# A nanobody on a helix of a bacterial enamine/imine deaminase

The surface that this nanobody covered on a bacterial enamine/imine deaminase consisted mainly of one face of a helix and the loop that followed it. The helix presented aliphatic side chains among charged and polar ones, while the loop offered exposed backbone for hydrogen bonding. All structures and binding effects described here were computed, and experiments might show something different.

Target sequence: MIERIETGERSSKIVKHNGVVYLTGQVAEGDTIQEQVQTCLDKIDALLIQAGSSREQMLRVTVWLADMDDFAGLNEVWNAWVPTGHAPARACVNAKLARDVLKVEFMVDAAYE

Starting nanobody: QVQLQESGGGLVQAGGSLRLSCAASGYSFSLYIFAWYRQAPGKEREFVAAINTDGSTNYADSVKGRFTISRDNAKNTVYLQMNSLKPEDTAVYYCAAVYISEDTVAFYWGQGTQVTVSS

Modelled complex:
């Protein structure tokens, strides 16, 4: 019933249950917000495909920014990436992230069949 | 690491069929998930179909029942059989390879092949 993929000691990269995919939080290194966002979105694409889903099937996306001054840079990359007509329910808020080098973290839920 | 080359695109009349091929070179073909994406002029790249390492498949709603993805691990090749083609299917089709391990998430792209469906 519950499927877990790439399970480590503290988390699974993917959890699937009752038509919903839950991805572990995505972070990336990079010197700019745009670099970190692009790398996170690439990882999200890969994990969704492995889960039998796709970016068109996203349901909820939570975005944490270390600095809200990066909101415009985040949206520059995000707006180019999100499929027209299939934008997920997105929230973007400020939070202190686990490491100082991190500018952004994504949490993604998606549908699968 | 992995290099991908698509072929099989071309011009076809609506209602027709095409079979795209994606030849993969590099090590460990069987460990990759493969997917097809497409991009029409003036539009963003969109998901079409994927085939997991275990052979399970997933399709975009717009192509379900018309397209079939398959893989041949012996020939290191992924296929997209496209039937009942519509003008809306006109796009550049890209093959992608996805590798996920405990420490790595990697996405590799081919150069694309043009499919044109005339009415």
């Amino acid at each position: 019933m519950i499927e877990r993929i790439e399970t480590g000691e503290r988390s699974s990269k993917i959890v699937k249950h009752n038509g919903v995919v839950y991805l572990t939080g995505q972070v990336a290194e990079g010197d700019t917000i745009q670099e970190q966002v692009q790398t996170c979105l690439d990882k999200i694409d890969a994990l969704l495909i492995q889960a039998g889903s796709s970016r068109e099937q996203m349901l909820r996306v939570t975005v944490w920014l270390a600095d809200m001054d990066d909101f415009a840079g985040l949206n520059e990359v995000w707006n180019a990436w999100v499929p027209t007509g299939h934008a997920p329910a997105r929230a973007c808020v400020n939070a202190k992230l686990a490491r100082d080098v991190l500018k952004v973290e994504f949490m993604v839920d998606a549908a699968y069949e | 690491q992995v290099q991908l080359q698509e072929s099989g695109g071309g011009l076809v009349q609506a209602g027709g069929s095409l079979r795209l091929s994606c030849a993969a070179s590099g090590y460990s073909f069987s460990l990759y998930i493969f997917a097809w994406y497409r991009q029409a002029p003036g539009k963003e790249r969109e998901f079409v179909a994927a085939i997991n390492t275990d052979g399970s498949t997933n399709y975009a709603d717009s192509v379900k029942g018309r397209f079939t993805i398959s893989r041949d691990n012996a020939k290191n090749t992924v296929y997209l059989q496209m039937n009942s083609l519509k003008p809306e299917d006109t796009a550049v089709y890209y093959c992608a390879a996805v590798y996920i391990s405990e420490d790595t998430v990697a996405f590799y792209w081919g150069q694309g092949t043009q499919v044109t469906v005339s009415s």

Residues were numbered sequentially along each chain, with no antibody scheme. At the start, the binder's I33, F47, V98, I100, V105 and F107 lay against the target helix between K43 and Q50. The binder's N58 reached the loop at G52 and S53, and its K64 formed a salt bridge with target E113. Each round mutated the best design so far, called the parent.

## Round 1: I100→L

With I100→L in CDR3, the binder likely ranked alongside the parent, which was retained. Isoleucine had touched target E6, A46, L47 and Q50, whereas leucine reached only A46 and L47. Other contacts shifted too, and gains such as binder V105 and F107 meeting target D42 may have offset the losses.

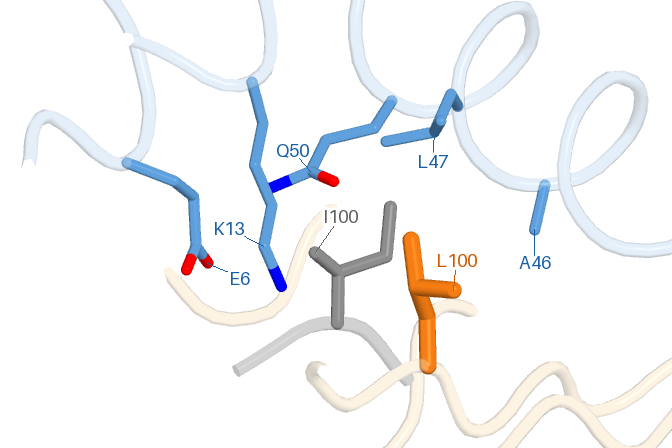
I100→L, with the old side chain in gray, the new one in orange, and target E6, K13, A46, L47 and Q50 in blue. Only one of the repeated predictions is pictured each time, with dashes for its possible hydrogen bonds; a bond that most other predictions lack is treated as absent in the text.

## Round 2: I33→T/A50→I/V105→D

For I33→T/A50→I/V105→D, the predicted verdict was a loss. In the parent, I33 had rested on target Q50, A50 had grazed I49, and V105 had leaned on K43. The variant could not be placed reliably, so there was no evidence that aspartate paired with that lysine.

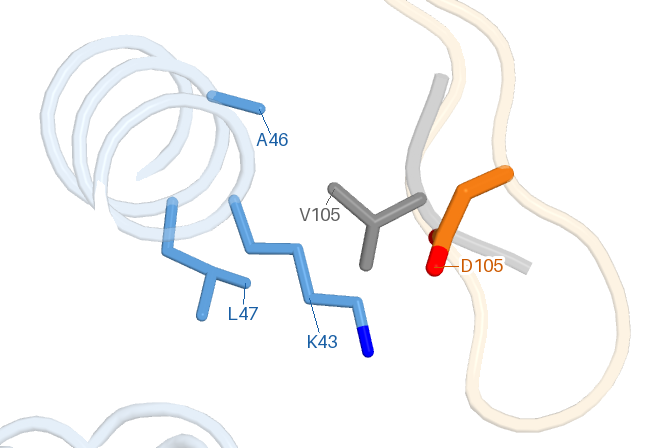
V105→D, overlaid on the parent's pose beside target K43, A46 and L47.

## Round 3: A50→L/V105→E/F107→R

Following A50→L/V105→E/F107→R, the binder was expected to bind less tightly. Its V105 had covered target K43, and its F107 had covered D45 and A46. The new charges looked complementary, but no dependable binding mode emerged. Lost hydrophobic packing or added bulk at binder position 50 may have outweighed any attraction.

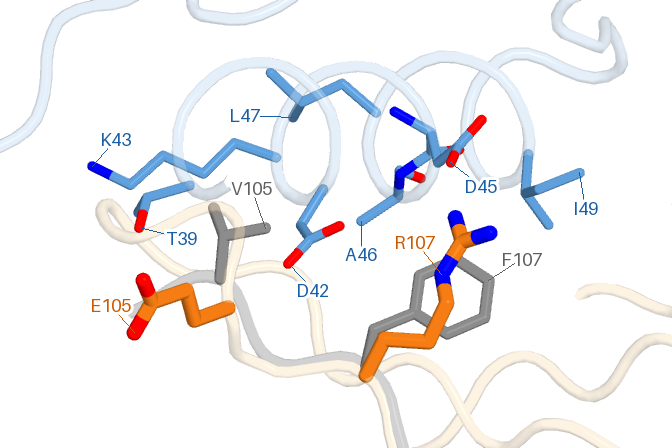
V105→E/F107→R, superimposed on the parent's pose near target D42, K43, D45 and A46.

## Round 4: N58→R/S101→D/V105→Q

With N58→R/S101→D/V105→Q, the binder likely ranked below the parent. Binder N58 had hydrogen-bonded to the backbone of target S53, S101 had brushed E6 and K13, and V105 had met K43. The new arrangement was uncertain, and the cost could not be assigned to one mutation.

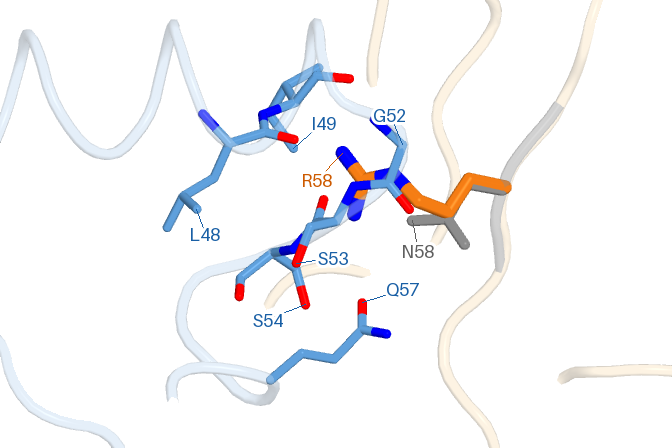
N58→R, laid over the parent's pose near target G52, S53, S54 and Q57.

## Round 5: I33→N/Y99→R/D103→S

The computed verdict on I33→N/Y99→R/D103→S was a loss. Of the three binder residues, only I33 in CDR1 had made a steady contact, with target Q50. The variant's position was unresolved, leaving the cause open.

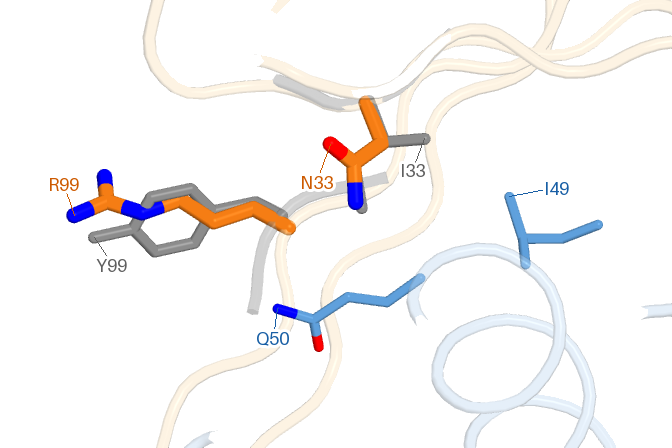
I33→N/Y99→R, overlaid on the parent's pose with target I49 and Q50.

## Round 6: S101→Q

Following S101→Q, the binder was predicted to bind more tightly, and it became the parent. This CDR3 serine had only skimmed target E6 and K13, and glutamine found no lasting partner. Binder V105 gained contact with target A46, so the benefit may have come indirectly, through the shape of CDR3.

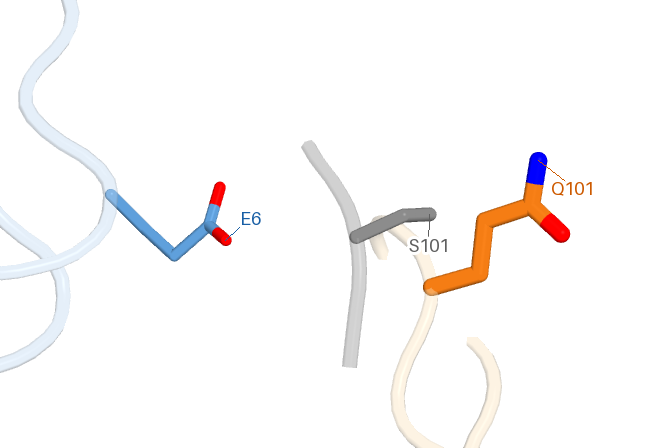
S101→Q, shown with target E6.

## Round 7: A50→R

With A50→R in CDR2, the binder likely fell below its new parent. Alanine had sat just within reach of target I49, and the arginine variant had no trustworthy placement. There was probably little room here, consistent with the earlier losses that included isoleucine or leucine.

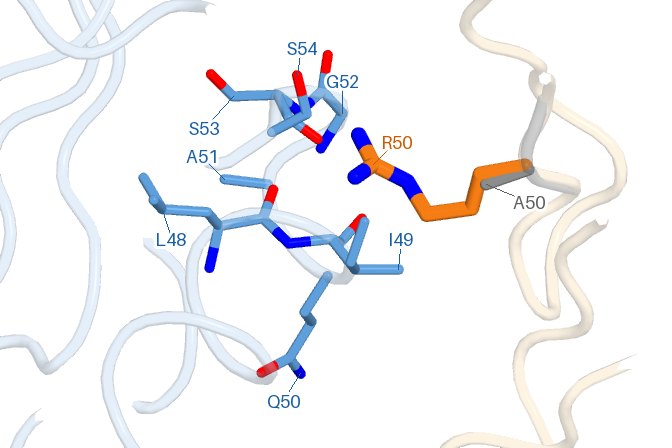
A50→R, superimposed on the parent's pose beside target L48 through S54.

## Round 8: N58→Q

N58→Q was assessed as a large predicted loss. In this parent, the CDR2 asparagine lay against target G52 and hydrogen-bonded to Q57 and to the backbone of G52 and S53. The variant's contacts were uncertain, but one extra methylene could have pushed the amide out of register with these partners.

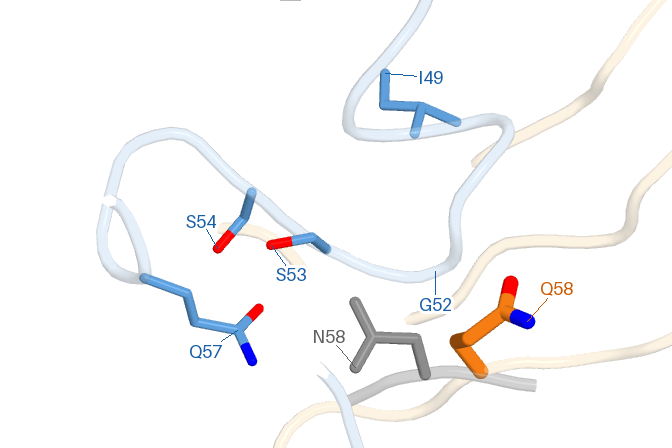
N58→Q, shown with target I49, G52, S53, S54 and Q57.

## Round 9: F107→N

After F107→N, the binder was expected to hold the target far less tightly. The CDR3 phenyl ring had lain across target D45 and A46. No convincing complex was obtained, and a small polar amide presumably could not replace that broad nonpolar surface.

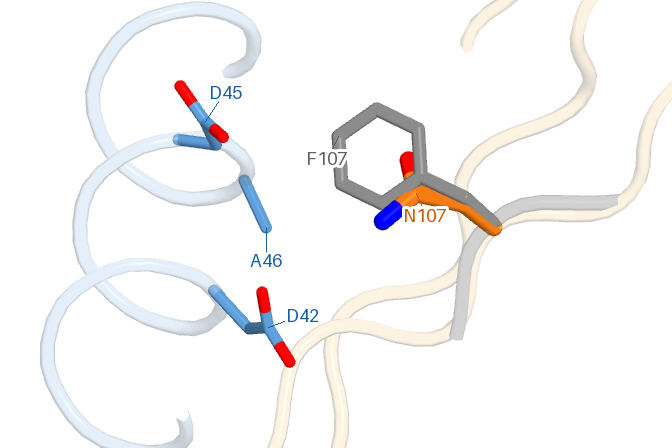
F107→N, laid over the parent's pose near target D42, D45 and A46.

## Round 10: S28→T/N58→R/I100→L

With S28→T/N58→R/I100→L, the binder likely ranked far below the parent, and its docking was doubtful. Binder S28 had no stable contact, while I100 had touched target A46 and Q50. Since leucine had been tolerated earlier, suspicion fell on disruption of the hydrogen bonds from N58 to the target loop.

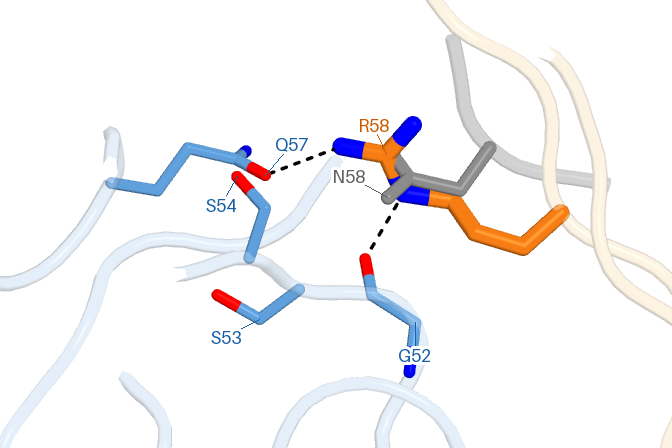
N58→R, shown with target G52, S53, S54 and Q57.

## Round 11: V98→F

For V98→F, the modelled verdict was a large loss. Valine, near the base of CDR3, had sat against target A46. Although the variant's geometry remained unclear, a phenyl ring there may have held the binder away from the helix.

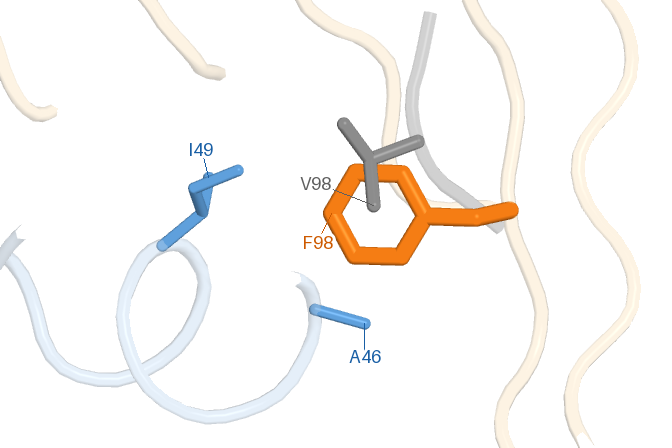
V98→F beside target A46 and I49.

## Round 12: N58→R

Following N58→R alone, binding was predicted to be much weaker, so this mutation could have accounted for round 10. No reliable structure resulted. Like glutamine, arginine was probably too long to reproduce asparagine's hydrogen bonds to target G52, S53 and Q57.

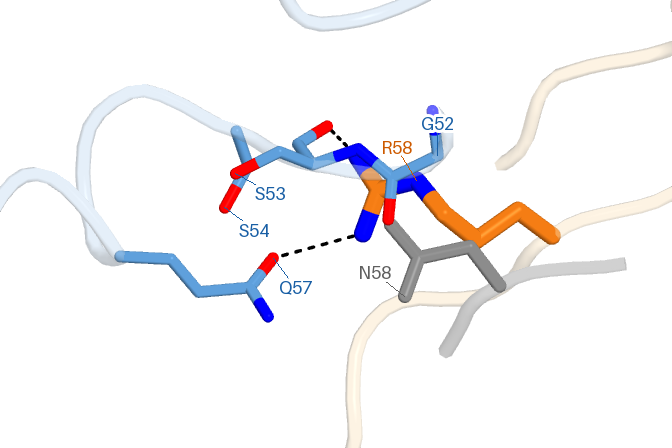
N58→R beside the target loop residues G52, S53, S54 and Q57.

## Round 13: F107→Y

With F107→Y, the binder likely ranked far beneath the parent. The mutation added only a hydroxyl to the ring that had covered target D45 and A46, yet the binding mode became uncertain. The hydroxyl may have clashed or been buried without a partner.

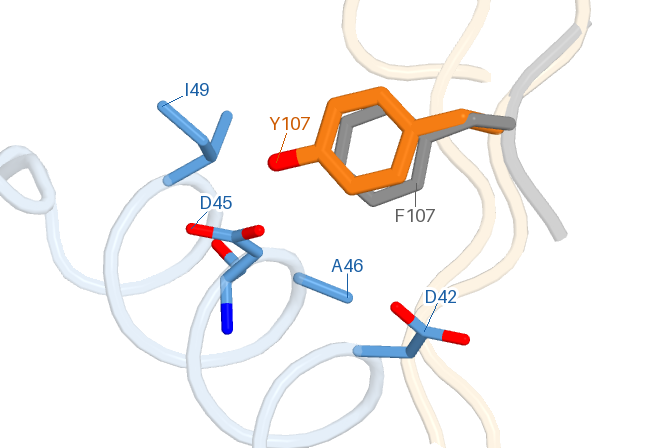
F107→Y, overlaid on the parent's pose near target D42, D45, A46 and I49.

## Round 14: I33→S

I33→S came out as a large computed loss, without a well-defined complex. Isoleucine had pressed against target Q50. Serine was perhaps too short either to fill that space or to compensate with a hydrogen bond.

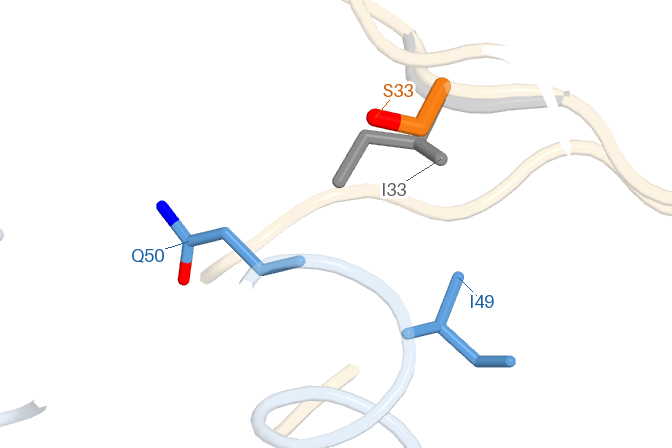
I33→S, superimposed on the parent's pose with target I49 and Q50.

## Round 15: V98→A

Following V98→A, the binder was expected to bind more tightly, and the mutation was carried forward. Alanine kept the contact with target A46, although binder V105 lost its own. Binder I33 now reached target I49, and framework E44 met target V82 and P83. The smaller side chain plausibly let the nanobody settle closer.

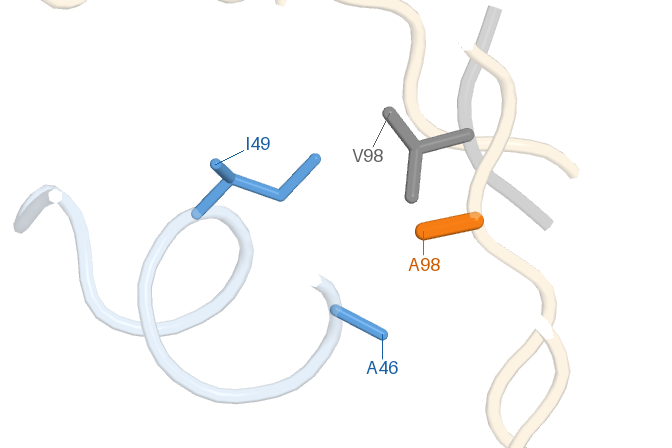
V98→A, shown with target A46 and I49.

## Round 16: I33→N/Y99→R/A106→L

With I33→N/Y99→R/A106→L, the binder likely ranked far above the parent, which it replaced. N33 kept isoleucine's contact with target I49 and exchanged packing against Q50 for a hydrogen bond, a natural pairing of two amides. Target I49 also gained contacts from binder A35 and Y37 and a backbone hydrogen bond from N52. Binder F47 left I49, and V105 left target K13.

Binder position 99 still had no steady partner, and 106 still only grazed target A46. No mutation could be credited alone. Indeed, I33→N/Y99→R had been part of a loss in round 5, with a different parent and third mutation.

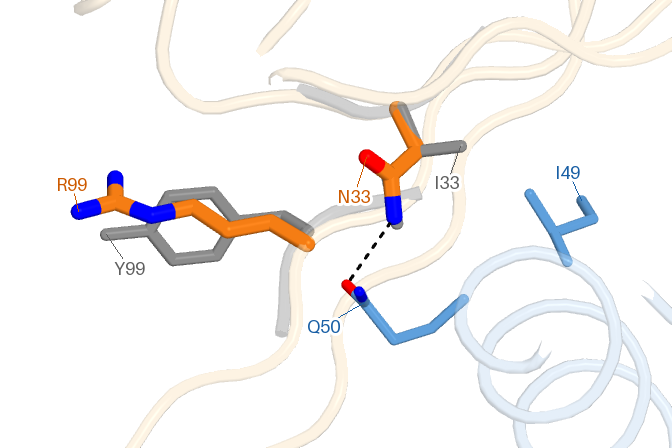
I33→N/Y99→R, shown with target I49 and Q50.

## Round 17: A98→V

The predicted verdict on A98→V was a large loss. Valine touched target I49 as well as A46, but binder V105 parted from target L47. As rounds 11 and 15 had suggested, bulk here seemed to spoil the wider fit, even when it added a local contact.

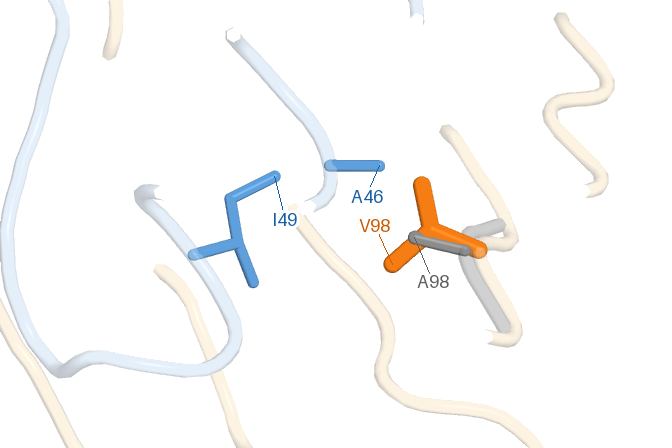
A98→V beside target A46 and I49.

## Round 18: N33→M/A98→D/I100→L

After N33→M/A98→D/I100→L, the binder was expected to bind far less tightly, and its orientation was unresolved. Methionine lacked the amide that had bonded to target Q50, aspartate put a charge where alanine had met target A46, and leucine reshaped a side chain that had touched target E6, K13, A46, L47 and Q50. Any of these could have contributed.

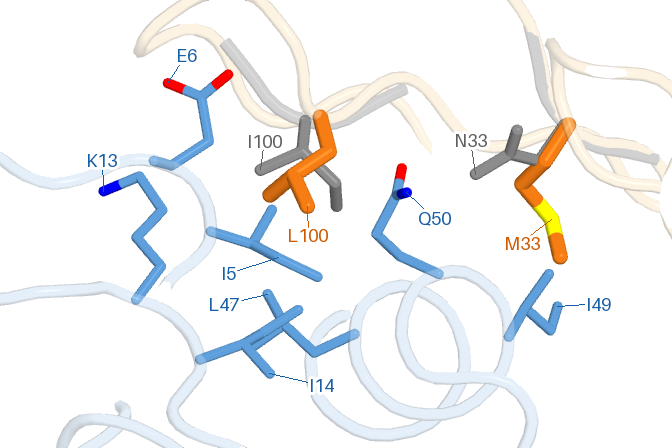
N33→M/I100→L, laid over the parent's pose near target E6, K13, L47, I49 and Q50.

## The resulting design

The best design came from round 16. It carried I33→N/V98→A/Y99→R/S101→Q/A106→L, had a confidently modelled interface, and ranked far above the start in predicted binding.

Final nanobody: QVQLQESGGGLVQAGGSLRLSCAASGYSFSLYNFAWYRQAPGKEREFVAAINTDGSTNYADSVKGRFTISRDNAKNTVYLQMNSLKPEDTAVYYCAAARIQEDTVLFYWGQGTQVTVSS

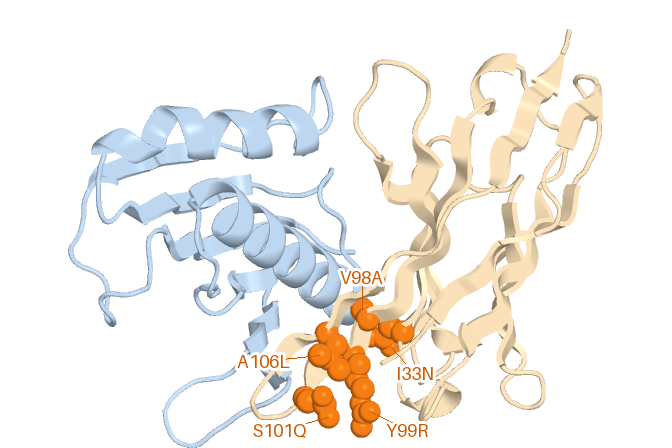
The whole final complex, with the target in pale blue, the binder in pale orange, and side chains that differ from the start as orange spheres.

## What the target asked of a binder

The predictions favored a close, largely nonpolar fit of CDR3 to the helix. This meant a small alanine at binder position 98 against target A46, and phenylalanine at 107 across target D42, D45 and A46. An aliphatic residue at 100 covered target A46 and L47, with leucine matching isoleucine in the one direct comparison. Binder V105 lay on target K43 and L47, although it was never varied alone.

Around this patch, the favored design used short amides: N33 bonded to target Q50, and N52 and N58 to the target backbone at I49 and G52. Glutamine was preferred to serine at binder position 101 despite making no steady contact. The unmutated framework extended the interface, with Y37 on target D45, I49 and R55, E44 along target A80 to T84, and K64 paired with target E113.

The predictions disfavored bulk at binder positions 50 and 98, longer side chains at 58, serine at 33, and asparagine or even tyrosine at 107. Combinations that traded hydrophobic residues for charges opposite those on the helix also fared worse, suggesting that fit mattered more on this surface than charge matching.